Mutating an antibody Fv against human Thy-1

The starting design is an antibody Fv modelled on human Thy-1 membrane glycoprotein.

Target: QKVTSLTACLVDQSLRLDCRHENTSSSPIQYEFSLTRETKKHVLFGTVGVPEHTYRSRTNFTSKYNMKVLYLSAFTSKDEGTYTCALHHSGHSPPISSQNVTVLRDKLVKC

Starting design: VH: QVQLVQSGAEVKKPGASVKVSCKASGYTFTSYLINWVRQAPRQGLEWMGMILPKYDVARYAQKFKDRVTMTRDTSTSTVYMELSSLRSEDTAVYYCAREDYDDDKILGLKYWGQGTLVTVSS VL: DIVMTQTPLSLSVTPGQPASISCRSSESLLDYNGNNYLYWYLHKPGQPPQLLIYLASNRASGVPDRFSGSGSGTDFTLKISRVEAEDVGVYYCMQGRKVPYTFGGGTKVEIK

Computed backbone of the complex, before any changes:
Amino acid sequence: QKVTSLTACLVDQSLRLDCRHENTSSSPIQYEFSLTRETKKHVLFGTVGVPEHTYRSRTNFTSKYNMKVLYLSAFTSKDEGTYTCALHHSGHSPPISSQNVTVLRDKLVKC
Amino acid sequence: QVQLVQSGAEVKKPGASVKVSCKASGYTFTSYLINWVRQAPRQGLEWMGMILPKYDVARYAQKFKDRVTMTRDTSTSTVYMELSSLRSEDTAVYYCAREDYDDDKILGLKYWGQGTLVTVSS
Amino acid sequence: DIVMTQTPLSLSVTPGQPASISCRSSESLLDYNGNNYLYWYLHKPGQPPQLLIYLASNRASGVPDRFSGSGSGTDFTLKISRVEAEDVGVYYCMQGRKVPYTFGGGTKVEIK
């Protein structure tokens, strides 16, 4: 199991994160999307960490064969930072694979 | 101190819509999720969705997502839940509840509105 | 969605005797930091639900110490050490680990 890319784009007022990955196991894999700002990690969505209070209504998730897509609605410059998509065998162990993307609102491309 | 006061009971016909209000006081309105939970007669509690007033962004249980809309008005510290295309099985008491948290830990639904009975009958 | 299964469906208790309610989840409610996102509520007729226990084992403020919660992962228990008349109602467990939040089916507690 490996994350092959993490990309970000803007659709309407939402940040879209595309986490592309291999599908090399028949067992379900654990995953986590997070945002790091000012050295602090904020869990956004996933099966590993618990999403923070402020993101529970703002996130919408879709999974495809080899891609996990997260939408973060009401995206503003206050949500700038480094986003991470991570895969885990278990929520109690380090990620087996991860990718990062740094998001700045003025550098985002339209999806 | 924290208070959630809901609008009064409503009687509706099938196919109509209902909009229930929940006025908050005693805390920073924009900082806490408001959840909506209902209970039909002789049924258990059912979670319908949540809204974070700061962003006017809601998330709904899949069962309701095509019929429910949650909104807020920050000037009156009020959240609204609107349920459309009503059916007789939507007869229930509807509750708003504030989700508490400490740091990043969720402390549950501690503060509840008094409930709003919505009756759907022909 | 996480399925929450409560047992028993109802419980008839002699005043002053203990009561125990079980709740099981279809997925673990435990996070990396050791918190279990499991909550207990009491719902009395004509009143909104009352939070009793948060994060599996912590009593909410104002809740008598005869109520205690325990368990971890997928198996949780609410205990009432001595049931009193004001404890009558329907008890619900709820998981807050994932959206959508889901409740157990409820356990009706009554005095016999």
């Amino acid at each position: 199991q490996k994350v092959t890319s993490l990309t970000a784009c803007l659709v309407d007022q939402s940040l879209r994160l595309d986490c592309r990955h291999e599908n090399t196991s028949s067992s379900p894999i654990q995953y986590e999307f997070s945002l790091t700002r000012e050295t602090k990690k904020h869990v956004l969505f996933g099966t590993v960490g618990v999403p923070e209070h402020t993101y529970r209504s703002r996130t919408n998730f879709t999974s495809k064969y080899n891609m996990k897509v997260l939408y973060l609605s009401a995206f503003t410059s206050k949500d700038e930072g480094t986003y991470t998509c991570a895969l885990h065998h278990s929520g109690h162990s380090p990620p087996i694979s991860s990718q990062n993307v740094t998001v700045l609102r003025d550098k985002l491309v339209k999806c | 101190q924290v208070q959630l006061v809901q609008s009064g009971a409503e009687v509706k016909k099938p196919g109509a819509s209902v909009k229930v209000s929940c006025k908050a006081s005693g805390y920073t309105f924009t900082s806490y999720l408001i959840n909506w939970v209902r209970q039909a007669p002789r049924q258990g509690l059912e979670w319908m969705g949540m809204i974070l007033p700061k962003y006017d962004v809601a998330r709904y249980a899949q069962k309701f997502k095509d019929r429910v809309t949650m909104t807020r008005d920050t000037s009156t510290s009020t959240v609204y839940m609107e349920l459309s295309s009503l059916r007789s099985e939507d007869t229930a008491v509807y509750y708003c509840a504030r989700e508490d948290y400490d740091d990043d830990k969720i402390l549950g639904l501690k503060y509840w509105g008094q409930g709003t009975l919505v009756t759907v009958s022909s | 969605d996480i399925v929450m299964t409560q047992t028993p469906l109802s419980l008839s208790v002699t005043p002053g005797q203990p009561a125990s309610i079980s709740c099981r989840s279809s997925e673990s409610l435990l996070d990396y930091n050791g918190n279990n996102y499991l909550y207990w509520y009491l719902h009395k007729p004509g009143q909104p639900p009352q939070l009793l226990i948060y994060l599996a084992s912590n009593r909410a403020s104002g809740v008598p110490d005869r109520f205690s919660g325990s368990g971890s992962g997928t198996d949780f228990t609410l205990k009432i050490s001595r049931v009193e008349a004001e404890d009558v109602g329907v008890y619900y467990c709820m998981q807050g680990r994932k959206v959508p939040y889901t409740f157990g089916g409820g356990t009706k507690v009554e005095i016999k």

Binder residues carry H: (heavy chain) or L: (light chain), target residues have no prefix, and numbering is sequential along each chain. The heavy-chain loops sit around His53, Thr54 and Arg56 in a helical stretch, and reach Ser57, Arg58 and Ala74. The light chain meets the loop from Thr47 to Val50, as well as Arg56. The structures, and the binding verdicts drawn from them, are computed rather than measured. Each mutant is compared with the parent, the best design so far.

1. Would H:L52N + H:Y55L + L:Y32F hurt binding? H:Leu52 rests on Thr54, H:Tyr55 lies against Arg58 and Ala74, and L:Tyr32 grazes Gly91 and His92. Prediction: Yes, badly. No reliable pose emerges. Losing hydrophobic and aromatic contact in CDR-H2 is a plausible cause, but the mutations cannot be separated.

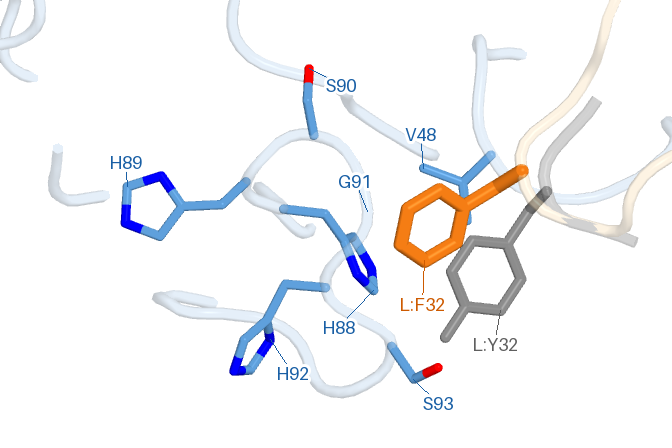
L:Y32F near Val48, Gly91 and His92, with the parent overlaid on the new pose, the old side chain gray, the new one orange and target residues blue. Throughout, dashed lines are the polar contacts of just the one model drawn; the text follows the consensus of the predictions, so the two can differ.

2. Does H:S31L bind better or worse than the parent? H:Ser31, in CDR-H1, only brushes His53. Prediction: Worse; binding drops. Leucine makes no more contact than serine. H:Glu99 gains a salt bridge to Arg56 while L:Arg97 loses its hydrogen bond to the Val48 backbone, so the contacts give no clear explanation.

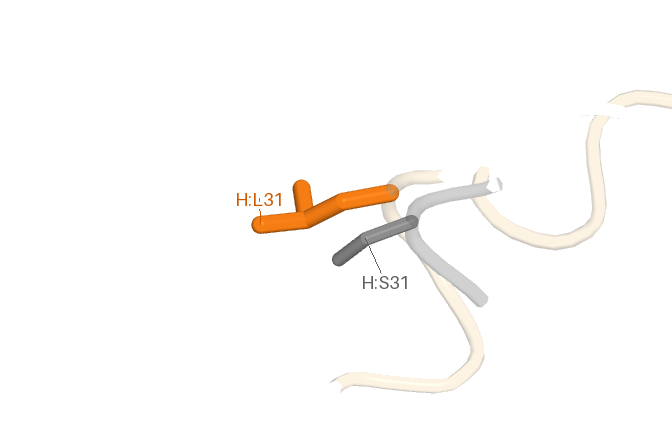
H:S31L, with no target residue close enough to draw.

3. Is H:L33Q + H:Y101L + L:Y32Q bad news for binding? H:Leu33 and H:Tyr101 both press on His53, the former adding a backbone hydrogen bond, and L:Tyr32 skims Gly91 and His92. Prediction: Yes, binding suffers. The binder's placement becomes uncertain, perhaps because the packing around His53 is disturbed.

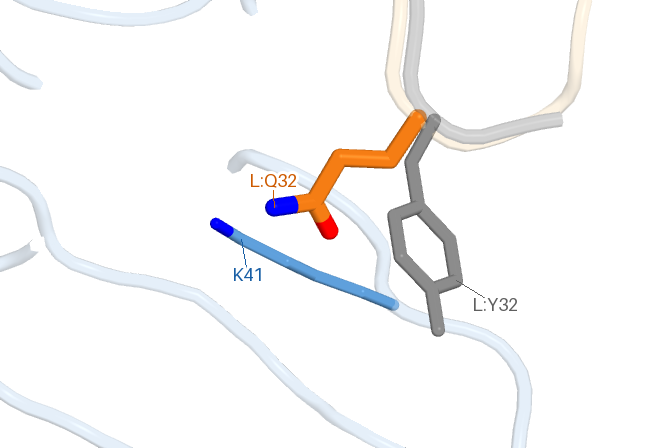
L:Y32Q near Lys41, with the parent overlaid on the new pose.

4. Would H:V57A + L:K98R weaken binding? H:Val57 touches Arg58 and makes a backbone hydrogen bond to Ser57, while L:Lys98 in CDR-L3 rests on Thr47. Prediction: No, it should help slightly, and this mutant becomes the parent. Alanine keeps valine's contacts, and arginine adds hydrogen bonds to the backbone of Gly46 and Thr47. Its guanidinium group suits backbone carbonyls, though either mutation could supply the gain.

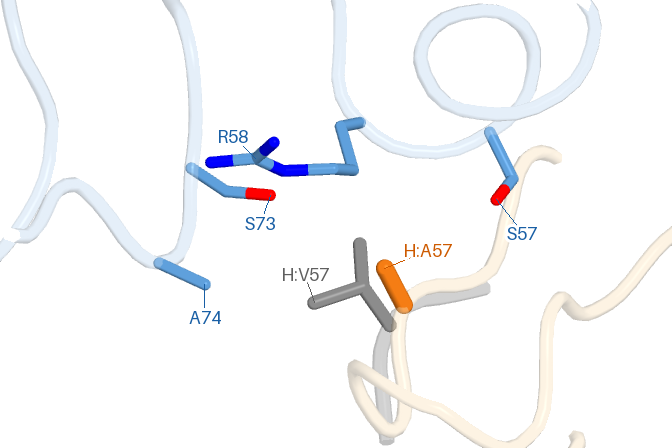
H:V57A beside Ser57, Arg58, Ser73 and Ala74.

5. Is H:L52H better or worse than the parent? H:Leu52, in CDR-H2, sits against Thr54. Prediction: Better; binding improves, and the mutation is carried forward. H:His52 makes a backbone hydrogen bond to Ser57, and H:Glu99 regains contact with His53, although L:Arg98 lets go of Gly46. A polar ring may seat the loop better on this polar patch.

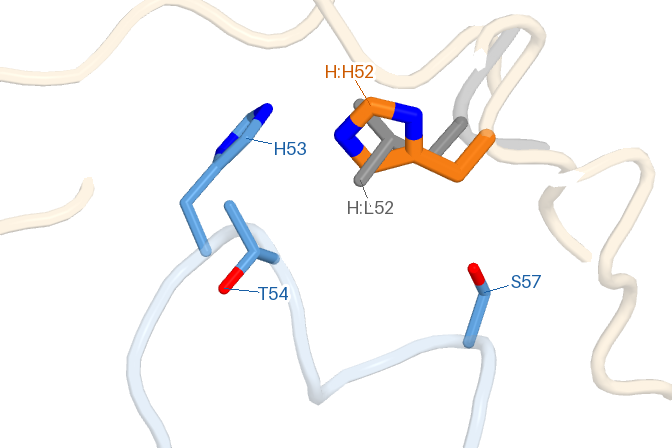
H:L52H beside His53, Thr54 and Ser57.

6. Does H:H52Q spell trouble? H:His52 has that backbone hydrogen bond to Ser57. Prediction: Yes, binding suffers greatly. The complex has no dependable arrangement. Glutamine is also polar, so histidine's flat, compact shape probably matters beyond polarity alone.

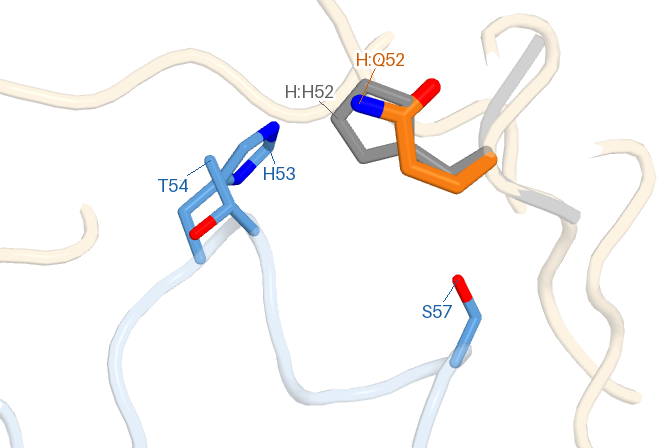
H:H52Q with His53, Thr54 and Ser57.

7. Would H:I106Q hurt binding? H:Ile106, in CDR-H3, leans on Arg56. Prediction: No, likely no real effect, and the parent stays. Glutamine only grazes Arg56, and some heavy-chain contact with His53 lapses. Close packing from this position seems dispensable.

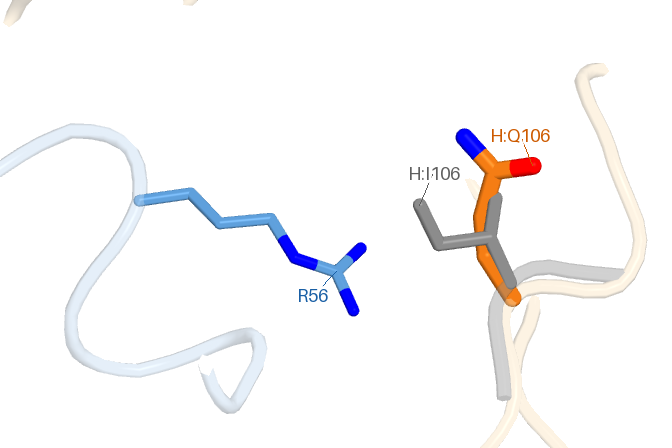
H:I106Q beside Arg56.

8. Does H:L33Y + H:I51Q + L:R97L bind better or worse? H:Leu33 holds His53, H:Ile51 brushes Ser57, and L:Arg97 lies on Val50 while hydrogen bonding to the Val48 backbone. Prediction: Far worse; binding drops sharply. No trustworthy pose remains. Tyrosine may crowd His53, and leucine cannot make arginine's side-chain hydrogen bonds, but neither effect is isolated.

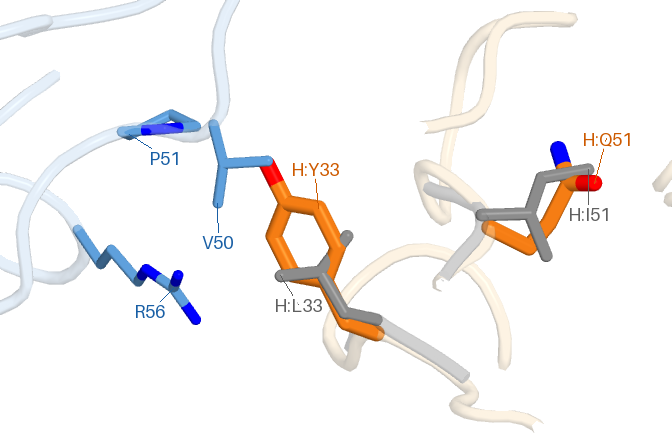
H:L33Y + H:I51Q near Val50, Pro51 and Arg56, with the parent overlaid on the new pose.

9. Is H:D103E + H:I106Q bad news? H:Asp103 has no lasting target contact, and H:Ile106 touches Arg56. Prediction: No, the news is neutral, and neither mutation is kept. H:Glu103 stays unengaged. H:Gln106 now hydrogen bonds to Arg56, and L:Arg97 to the backbone of Thr47 and Gly49. These gains may be offset as H:His52 loses its Ser57 bond and H:Lys54 approaches the similarly charged Lys78.

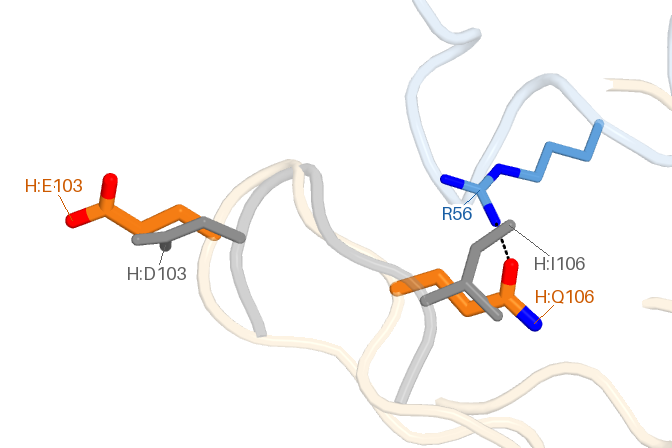
H:D103E + H:I106Q with Arg56.

10. Would H:S31K + L:N33K + L:V99I harm binding? H:Ser31 skims His53, L:Asn33 makes no steady contact, and L:Val99 rests against Arg56. Prediction: No, it should help a great deal, and all three mutations pass into the parent. Neither lysine gains a partner, and isoleucine keeps the Arg56 contact. A snugger fit or the added positive charge might contribute, but the contacts do not explain so large a gain.

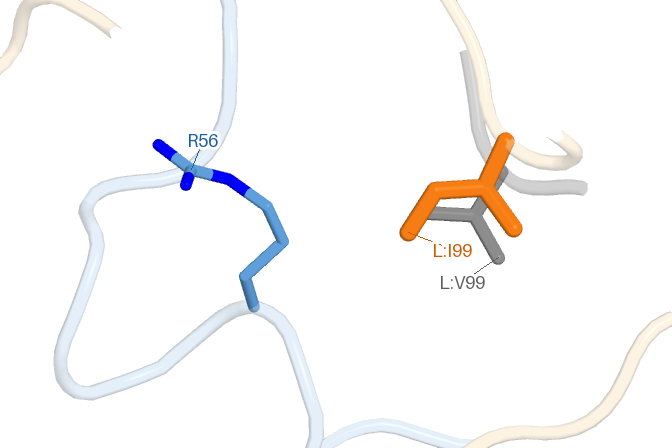
L:V99I beside Arg56.

11. Is H:A58L better or worse than the parent? H:Ala58 has only glancing contact with Ser57. Prediction: Worse; binding falls. Leucine's contact is just as faint. H:Arg59 gains a hydrogen bond to the Thr59 backbone while H:His52 loses its bond to Ser57, suggesting that the extra bulk shifts CDR-H2.

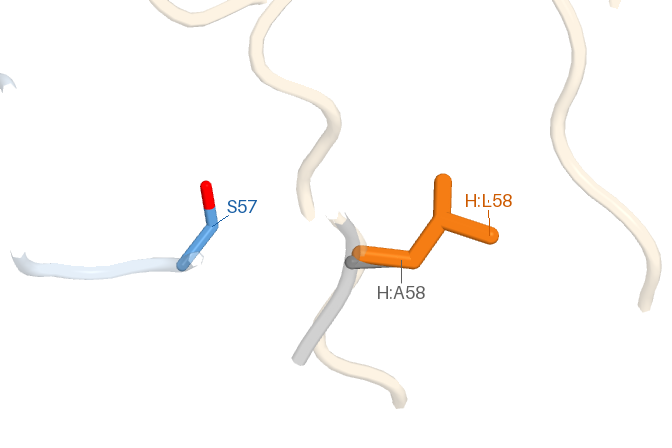
H:A58L beside Ser57.

12. Does H:A57V + H:I106L + L:R98K mean trouble? H:Ala57 engages Ser57 and Arg58, H:Ile106 meets Arg56, and L:Arg98 touches Thr47 and bonds to its backbone. Prediction: Yes, binding suffers severely. Valine loses the Arg58 contact, leucine scarcely reaches Arg56, lysine drops the hydrogen bond, and H:His52 loses its Ser57 bond. Two of these mutations undo mutant 4, whose gain is only slight, so H:Leu106 or the changed background probably matters too.

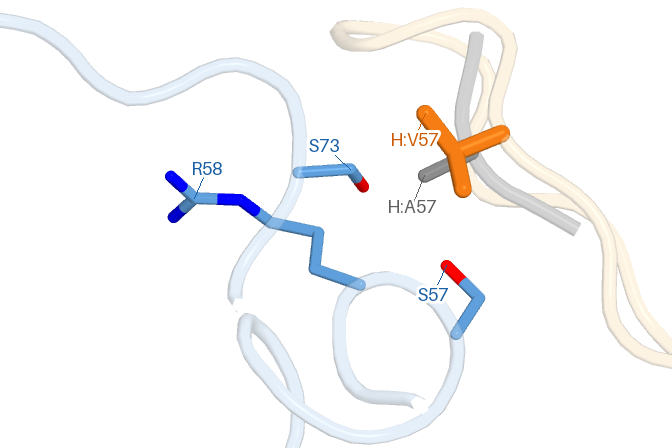
H:A57V beside Ser57, Arg58 and Ser73.

13. Would L:L30Y + L:Y37L + L:R97M hurt binding? L:Leu30 lies against His92, while L:Tyr37 and L:Arg97 cover Val50, with the arginine also bonded to the Val48 backbone. Prediction: Yes, considerably. L:Leu37 still meets Val50, but L:Tyr30 and L:Met97 make only faint contact, and the salt bridge that H:Glu99 now makes with Arg56 in the parent disappears. Methionine cannot replace arginine's hydrogen bond, which may be part of the cause.

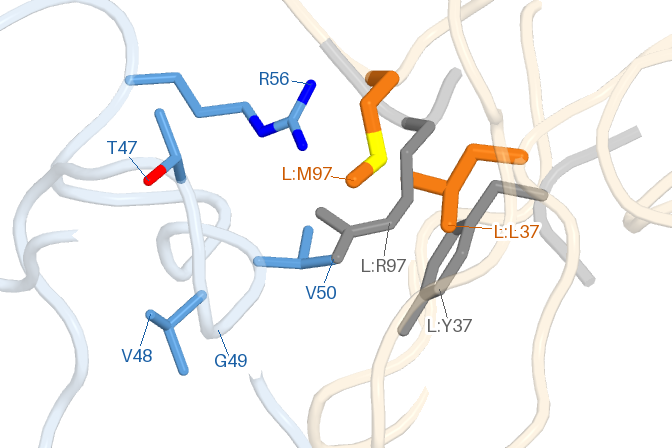
L:Y37L + L:R97M near Thr47, Val48, Gly49, Val50 and Arg56.

14. Does H:L33S + H:Y101S + L:Y37I bind better or worse? H:Leu33 contacts both His53 and Arg56, H:Tyr101 contacts His53, and L:Tyr37 contacts Val50. Prediction: Worse; binding drops. H:Ser101 and L:Ile37 keep their partners, but H:Ser33 retains only the backbone bond to His53. The Arg56 salt bridge and CDR-H2's backbone bonds to Ser57 also go. Smaller side chains probably support the helical stretch less well.

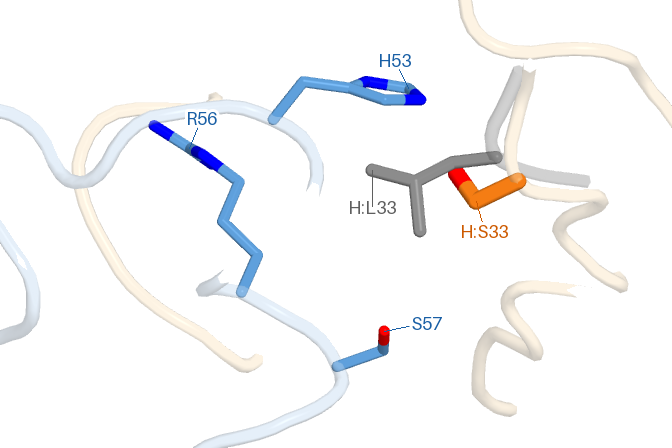
H:L33S beside His53, Arg56 and Ser57.

15. Is H:M50W + H:H52T + H:R59I bad news? All three original residues engage Ser57, with H:Met50 also on Arg56 and H:His52 on Thr54. Prediction: Yes, binding suffers heavily. The binder adopts a different pose, with H:Trp50 against Pro51 and Arg56, H:Thr52 brushing Arg56, and H:Ile59 on Phe45. The reshaped CDR-H2 apparently no longer fits around Ser57.

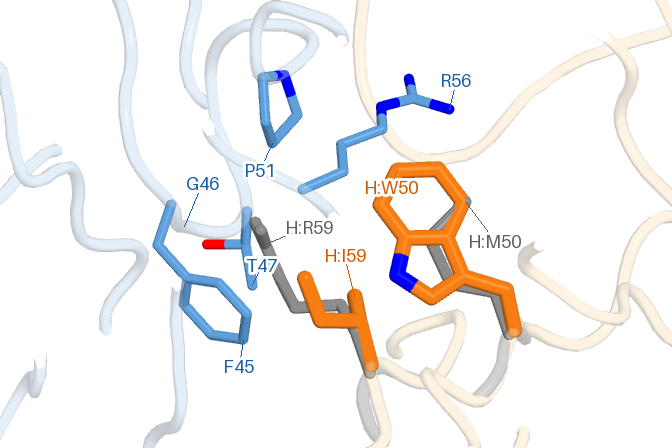
H:M50W + H:R59I near Phe45, Pro51 and Arg56, with the parent overlaid on the new pose.

16. Would H:Y55D + H:Y101T + L:Y101G weaken binding? H:Tyr55 covers Arg58 and Ala74, H:Tyr101 meets His53, and L:Tyr101 now only grazes Arg56. Prediction: Yes, greatly. The binder cannot be placed with confidence. Removing three aromatic rings probably costs too much packing, even with an aspartate introduced near Arg58.

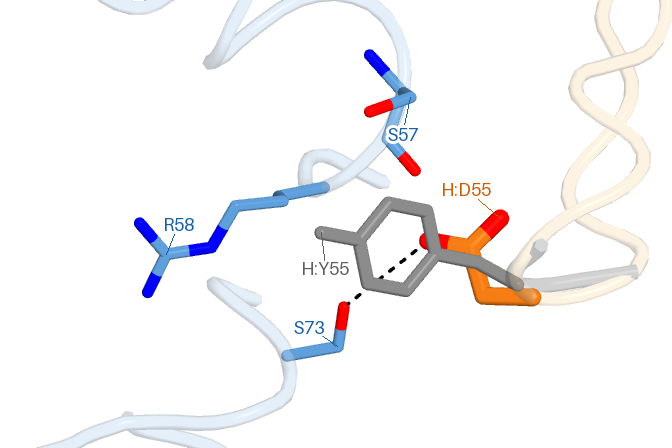
H:Y55D near Ser57, Arg58 and Ser73, with the parent overlaid on the new pose.

17. Is H:D104N better or worse than the parent? H:Asp104, in CDR-H3, lightly touches Glu52 and Arg56. Prediction: Neither; binding is about the same, and the parent stays. Asparagine settles against Glu52, and H:Arg59 gains a hydrogen bond to Thr59. Any repulsion between the two acidic side chains seems too weak to matter.

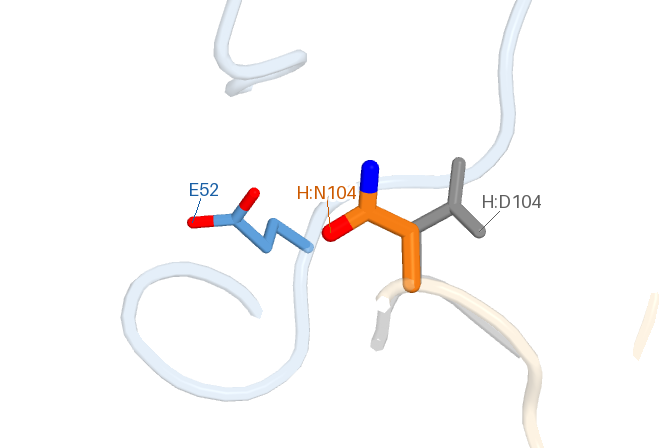
H:D104N beside Glu52.

18. Does H:E99H + L:R98L spell trouble? H:Glu99 touches His53 and forms the salt bridge with Arg56, while L:Arg98 rests on Thr47 and bonds to its backbone. Prediction: Yes, binding suffers badly. No convincing pose is found. Histidine lacks the negative charge and leucine the hydrogen-bond donors, so either loss, or both, could be responsible.

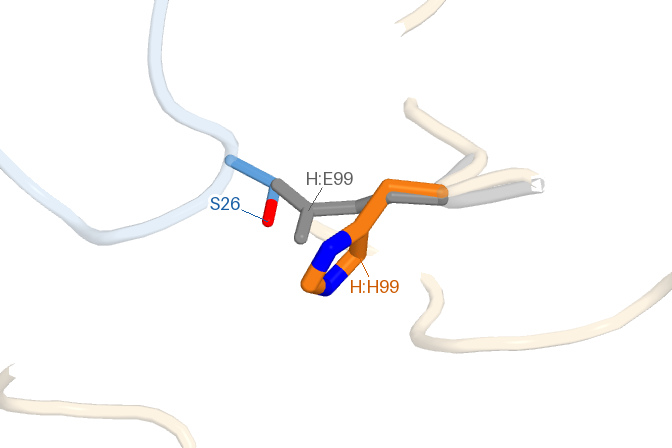
H:E99H near Ser26, with the parent overlaid on the new pose.

The best design overall is mutant 10, which carries H:S31K + H:L52H + H:V57A + L:N33K + L:K98R + L:V99I. It is predicted to bind far better than the starting design, and its interface is modelled with confidence.

Final design: VH: QVQLVQSGAEVKKPGASVKVSCKASGYTFTKYLINWVRQAPRQGLEWMGMIHPKYDAARYAQKFKDRVTMTRDTSTSTVYMELSSLRSEDTAVYYCAREDYDDDKILGLKYWGQGTLVTVSS VL: DIVMTQTPLSLSVTPGQPASISCRSSESLLDYKGNNYLYWYLHKPGQPPQLLIYLASNRASGVPDRFSGSGSGTDFTLKISRVEAEDVGVYYCMQGRRIPYTFGGGTKVEIK

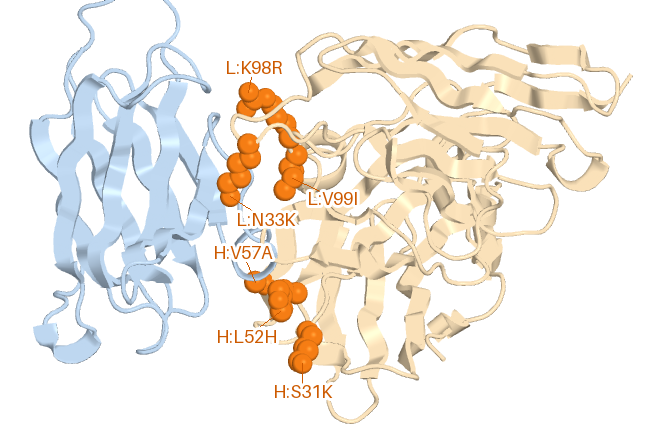
The final complex, with the target pale blue, the binder pale orange and side chains that differ from the start as orange spheres.

The predictions favor a binder that surrounds His53 and Arg56. H:Leu33, H:Met50, H:Tyr101 and L:Ile99 supply hydrophobic or aromatic packing, and acidic H:Glu99 pairs with Arg56. Along Thr54, Ser57 and Arg58, they favor histidine at H:52, the clearest preference from single mutations, with small residues at H:57 and H:58 and aromatic H:Tyr55. On the loop from Thr47 to Val50, they favor arginines at L:97 and L:98 to bond to the backbone, with L:Tyr32 and L:Tyr37 packed alongside. The lysines at H:31 and L:33 belong with L:Ile99 as a set whose individual contributions are unknown.

Predicted binding tolerates glutamate at H:103, asparagine at H:104 and glutamine at H:106. It falls with glutamine at H:52 or leucine at H:31 or H:58. The combined mutants also argue, less specifically, against stripping the interface tyrosines, replacing H:Leu33 or H:Glu99, or exchanging the CDR-L3 arginines for hydrophobic residues.